The target was the GRAM domain of sterol 3-beta-glucosyltransferase from Cryptococcus neoformans var. neoformans serotype D.

Target sequence: RKFRTFFALSDKEELIDHFPGYLYRVLPVSGRFFISTNYFCFRSSQLLYKTKESFRLMIIPIRDLYGLKAQK

Starting minibinder sequence: SISVEEFFRLLEKSAKSAALALKKLSKKKGLSKSEQYRLVLALVKIKVKNAKEITDEDIEQAVDDAVDEIINN

The two are predicted to dock like this:
Amino acid sequence: RKFRTFFALSDKEELIDHFPGYLYRVLPVSGRFFISTNYFCFRSSQLLYKTKESFRLMIIPIRDLYGLKAQK
Amino acid sequence: SISVEEFFRLLEKSAKSAALALKKLSKKKGLSKSEQYRLVLALVKIKVKNAKEITDEDIEQAVDDAVDEIINN
Repeated sequence: RKFRTFFALSDKEELIDHFPGYLYRVLPVSGRFFISTNYFCFRSSQLLYKTKESFRLMIIPIRDLYGLKAQK
Repeated sequence: SISVEEFFRLLEKSAKSAALALKKLSKKKGLSKSEQYRLVLALVKIKVKNAKEITDEDIEQAVDDAVDEIINN
């Protein structure tokens, strides 16, 4: 429920599963991954990374993950 | 600060978590086994984008080994 509000997603979007983990960039970023009906999301628990490599939130349409050609 | 073996163990754990989540998604959306595998691979690659010591082939092998049973069930 808070998932839709936090990622500013449609009220039609349903959360399927979520799990903790790291996003490995310049430094590991601790947080939580979410898989919904149409999106793969990450929310960081850290605010240390406020530069261009900083990942507070990540939202990727699942359709963009199927292959190399995410042109649309 | 982390060994290669420990990193591969974390990679396998990540792949298994993603595979379990995608299996749940498949029950709702009807994803093929091939689609589930590709999504797990993509999710793991996104997670480890800047891990310079790890090639795409290493990621693919670890994902294959760790999640075949989960996806194929």

All structures and effects on binding described here were predicted by computation, not measured.

## Trial 1: L10R

With L10R, the binder's predicted hold on the target tightened slightly. Leu10, in the binder's first helix, had only grazed target Tyr24, whereas the arginine brushed both Tyr22 and Tyr24. A long side chain with a polar tip may suit tyrosines, which offer a hydroxyl as well as a ring, although these contacts were faint. The variant replaced the starting design as the baseline.

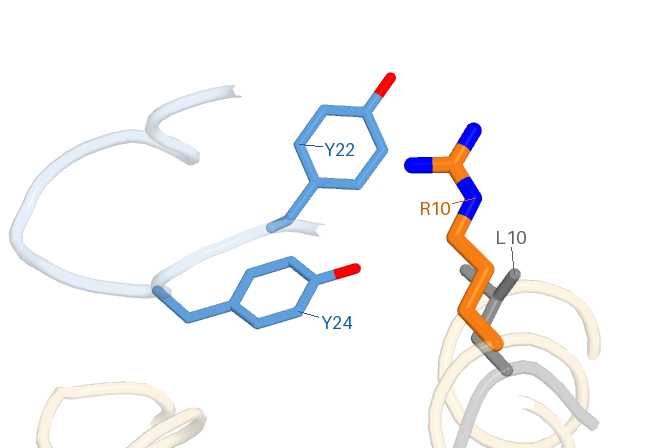
L10R beside target Tyr22 and Tyr24, with the old side chain in gray, the new one in orange and target residues in blue. These views use one predicted model apiece and draw its polar contacts as dashes; the description keeps to bonds found in a majority of the models.

## Trial 2: A42V

The predicted consequence of A42V was greatly weakened binding. Ala42, in the binder's second helix, had rested against target Leu65, and with valine there the binder could not be placed reliably. The site probably had room for a methyl group but not for a branched side chain. Alanine was retained.

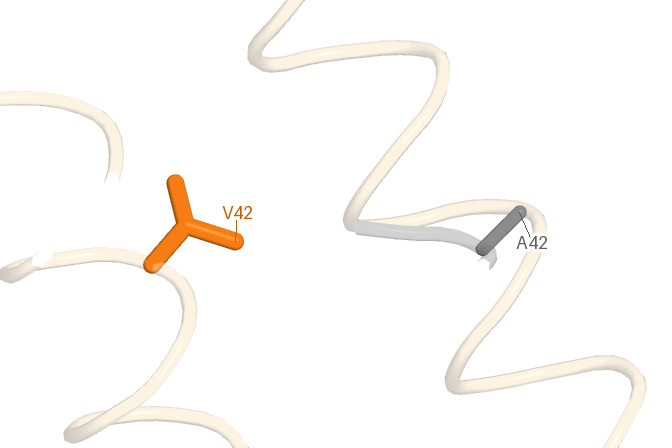
A42V, with the old binder overlaid on the new pose and no target residue near enough to draw.

## Trial 3: N50G

The computed reading of N50G was a large loss in affinity. Asn50, in the loop after the binder's second helix, had lain against target Arg25, and the glycine variant gave no dependable model of the complex. Removing a side chain while freeing the backbone may have been more than this particular baseline could tolerate. The mutation was set aside.

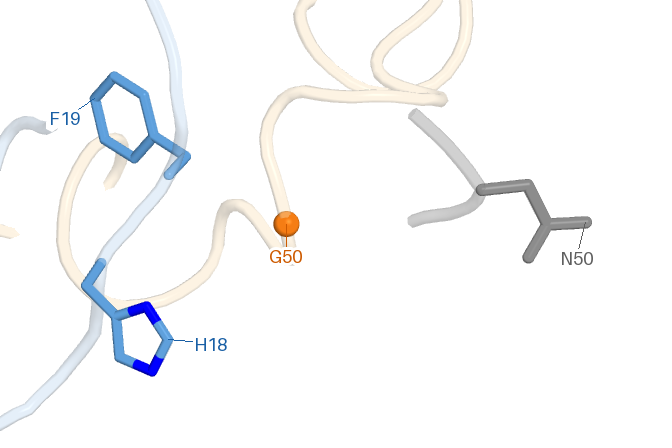
N50G, with the old binder overlaid on the new pose and target His18 and Phe19 drawn.

## Trial 4: I46W

With I46W, predicted affinity fell sharply. Ile46, in the binder's second helix, had nestled among target Met58, Ile60, Leu65 and Leu68 while its backbone hydrogen-bonded to Arg25. No convincing arrangement emerged for the variant, suggesting that a broad, rigid indole fitted this hydrophobic patch less well than isoleucine. The baseline stood.

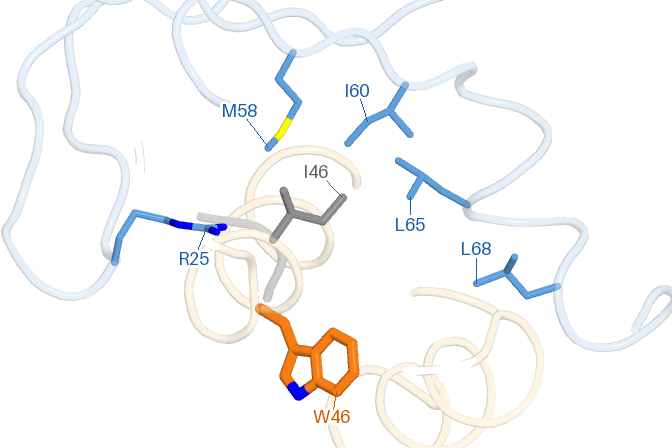
I46W with target Arg25, Met58, Ile60, Leu65 and Leu68.

## Trial 5: L39W, K45V and T55D

Benchmarked against the baseline, the variant carrying L39W, K45V and T55D ranked far lower for predicted binding, and its position on the target was uncertain. Leu39, in the binder's second helix, had contacted target Ile62, Leu65 and Tyr66. Binder Lys45 in that helix and Thr55 in a loop had no lasting partners on the target. Crowding by tryptophan was a plausible cause, but the three effects could not be separated. None of the mutations was kept.

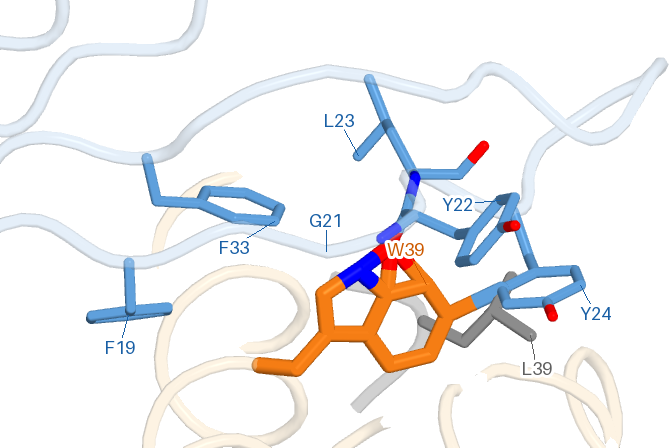
L39W, with the old binder overlaid on the new pose and target Phe19, Gly21, Tyr22, Leu23, Tyr24 and Phe33 drawn.

## Trial 6: K47I

When binding was modelled for K47I, the result was a gain over the baseline. Lys47, near the end of the binder's second helix, had leaned on target Phe33 and formed a backbone-to-backbone hydrogen bond with Tyr24. Isoleucine preserved both interactions and also reached target Phe40. The two phenyl rings probably favored a compact hydrocarbon over a flexible chain ending in a charge. This variant became the baseline.

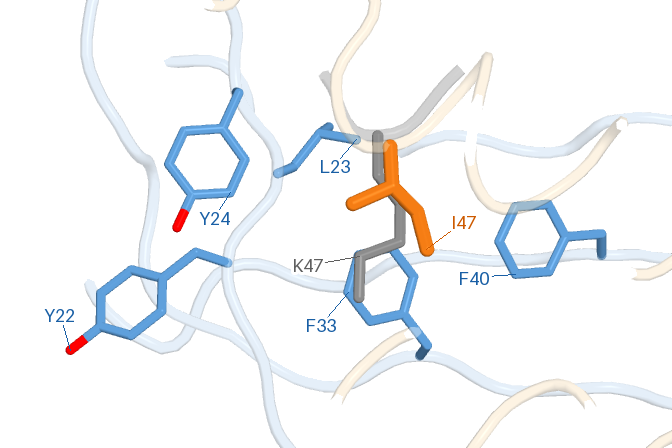
K47I with target Tyr22, Leu23, Tyr24, Phe33 and Phe40.

## Trial 7: S17L

With S17L, the binder's modelled hold was essentially unchanged. Serine and leucine at this first-helix position both lay against target Phe19. Elsewhere, binder Leu31 and Arg38 picked up target Tyr66 and Leu68, respectively, and binder Lys28 moved from target Ile16 to Thr37. However, the backbone hydrogen bonds from binder Ile46 and Asn50 to target Arg25 and Tyr24 disappeared. Gains and losses may have cancelled, and serine stayed.

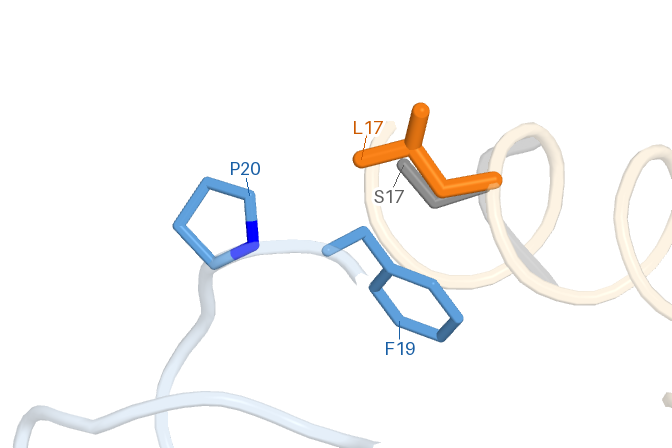
S17L beside target Phe19 and Pro20.

## Trial 8: L43F and N50D

The computed consequence of L43F with N50D was binding preserved at about the same level. Leu43, in the binder's second helix, had touched target Phe40 and Leu65; phenylalanine instead met Phe19, Phe33 and Phe40. In the binder's loop, Asp50 remained against target Arg25 and added a salt bridge to it.

New contacts also appeared with target Lys69 and Ala70, but binder Ile47 lost Phe40, perhaps through competition with the new ring. The added interactions thus brought no net advantage, and neither mutation was carried forward.

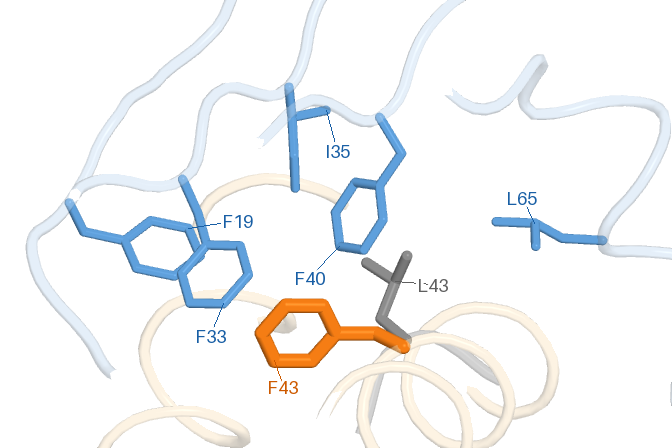
L43F with target Phe19, Phe33, Ile35, Phe40 and Leu65.

## Trial 9: N50G

On the baseline containing Ile47, N50G read as a slight gain in predicted affinity. Binder Asn50 by then had a backbone-to-backbone hydrogen bond with target Tyr24, which glycine kept while giving up the contact with Arg25. Glycine's conformational freedom may have eased the geometry of that bond.

The same mutation had fared very badly in trial 3, and the two baselines differed only by K47I. Firmer anchoring nearby plausibly made a flexible loop affordable. Gly50 joined the baseline.

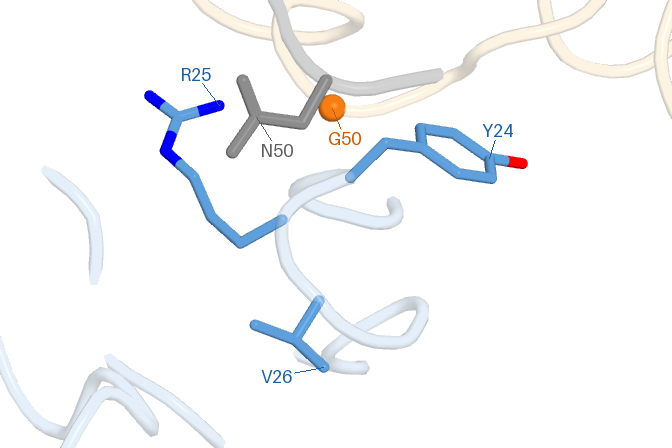
N50G beside target Tyr24, Arg25 and Val26.

## Trial 10: K29S, I46W and V48L

With K29S, I46W and V48L together, predicted affinity fell. Lys29, in the binder's first helix, had hydrogen-bonded to target Asn38 and the backbone of Thr37, whereas the shorter serine made no persistent contact. In the second helix, Trp46 kept the partners of isoleucine and added target Leu23, and Leu48 met target Tyr24 as valine had.

Binder Arg10 and Arg38 gained hydrogen bonds to the target, but binder Leu39 and Leu43 lost target Leu65, and binder Glu35 lost Tyr66. The missing lysine bonds, displacement of neighbors by the indole, or both could have been responsible. All three mutations were dropped.

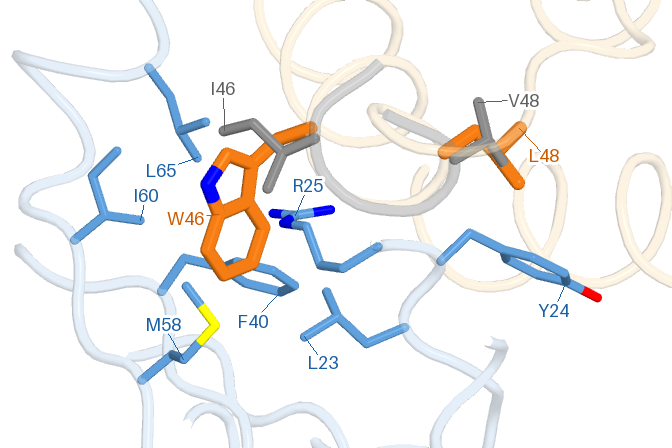
I46W and V48L with target Leu23, Tyr24, Arg25, Phe40, Met58, Ile60 and Leu65.

## Trial 11: K49A

Set against the baseline, K49A ranked about equally for predicted binding. Lys49, in the binder's loop, had lain along target Arg25, while alanine only skimmed Tyr24 and Arg25. Contact between two positively charged residues may have been worth little. Alternatively, gains elsewhere may have compensated, including hydrogen bonds from binder Arg10 and Glu35 to target Tyr22 and Tyr66. Lysine remained.

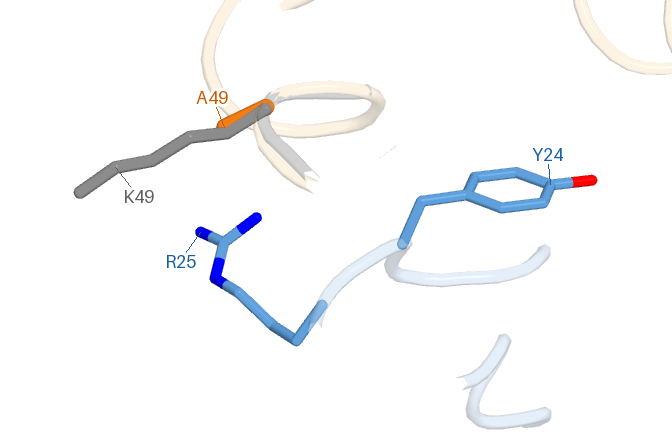
K49A beside target Tyr24 and Arg25.

## Trial 12: L20R, R38I and V48F

Binding was computed for L20R, R38I and V48F together, and the result was a gain over the baseline. In the binder's first helix, position 20 stayed at the fringe of target Asp17, with no salt bridge. In the second helix, Ile38 replaced arginine's hydrogen bond to the backbone of target Tyr66 with packing against that residue, and Phe48 took over valine's contact with target Tyr24. Binder Arg10 also gained a hydrogen bond to Tyr24.

Better nonpolar coverage of the two tyrosines was a reasonable explanation, though no single mutation could be credited. All three entered the baseline.

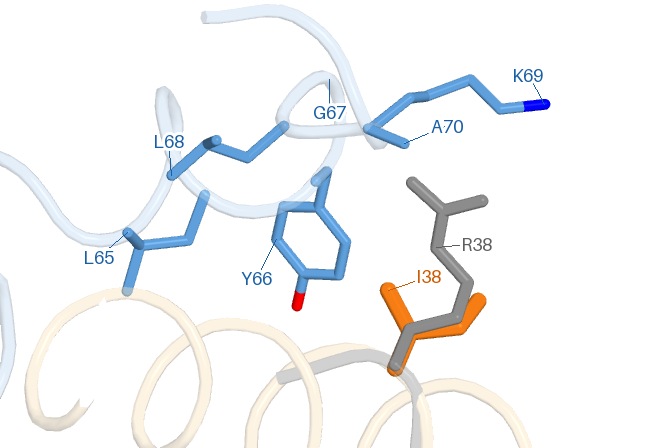
R38I beside the target segment from Leu65 to Ala70, including Tyr66.

## Trial 13: F7L and L22I

With F7L and L22I, both in the binder's first helix, the predicted hold tightened a little. Leu7 sat against target Tyr24 as phenylalanine had, and Ile22, like leucine, made only glancing contact with target Ile35. Binder Leu43 meanwhile lost target Leu65. The contacts did not explain the improvement. Both mutations were carried forward.

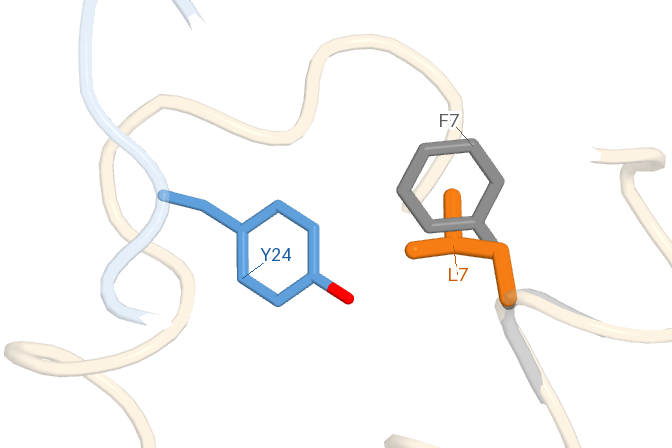
F7L beside target Tyr24.

## Trial 14: L43I

The predicted consequence of L43I was nearly unaltered binding. In the binder's second helix, isoleucine kept leucine's contact with target Phe40 and recovered Leu65, while binder Leu41 reached target Lys69. Together with trial 8, this suggested that position 43 accepted several hydrophobic shapes. The baseline kept leucine.

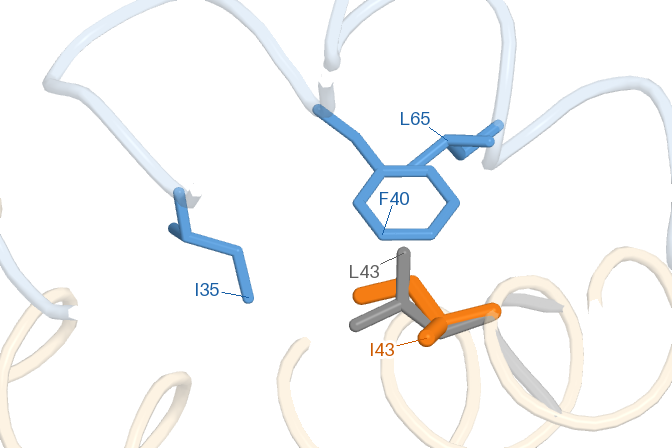
L43I with target Ile35, Phe40 and Leu65.

## The resulting design

The best design overall came from trial 13 and carried F7L, L10R, L20R, L22I, R38I, K47I, V48F and N50G. It ranked far above the start for predicted binding, and its interface was modelled with confidence.

Final sequence: SISVEELFRRLEKSAKSAARAIKKLSKKKGLSKSEQYILVLALVKIIFKGAKEITDEDIEQAVDDAVDEIINN

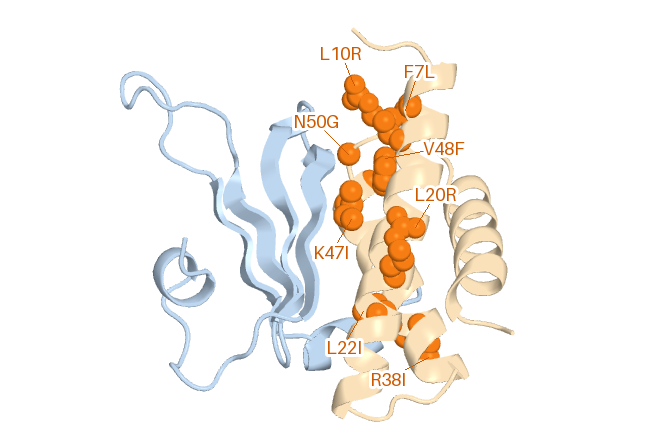
The whole final complex, with the target in pale blue, the binder in pale orange and side chains that differ from the start as orange spheres.

The predictions favored a closely fitted hydrophobic face on the binder's second helix. Leu39 and the small Ala42 met target Leu65, Ile46 lay among target Phe40, Met58, Ile60 and Leu68, and a nonpolar residue at position 43 covered Phe40. At position 47, isoleucine outperformed lysine beside target Phe33 and Phe40, the clearest gain from a single mutation. Binder Ile38 and Phe48 extended this face to target Tyr66 and Tyr24, although they were tested only as part of a group.

Around this core, the favored models joined the backbone of binder positions 46, 47 and 50 to target Tyr24 and Arg25 by hydrogen bonds. The first helix supplied long, basic side chains: Arg10 for target Tyr22 and Tyr24, Lys24 and Lys28 for salt bridges with target Asp17 and Glu14, and Lys29 for target Thr37 and Asn38.

The predictions argued against extra bulk in the binder's contact face, namely valine at position 42, tryptophan at 46 and, less certainly, tryptophan at 39. Glycine at position 50 was favored only once Ile47 was in place.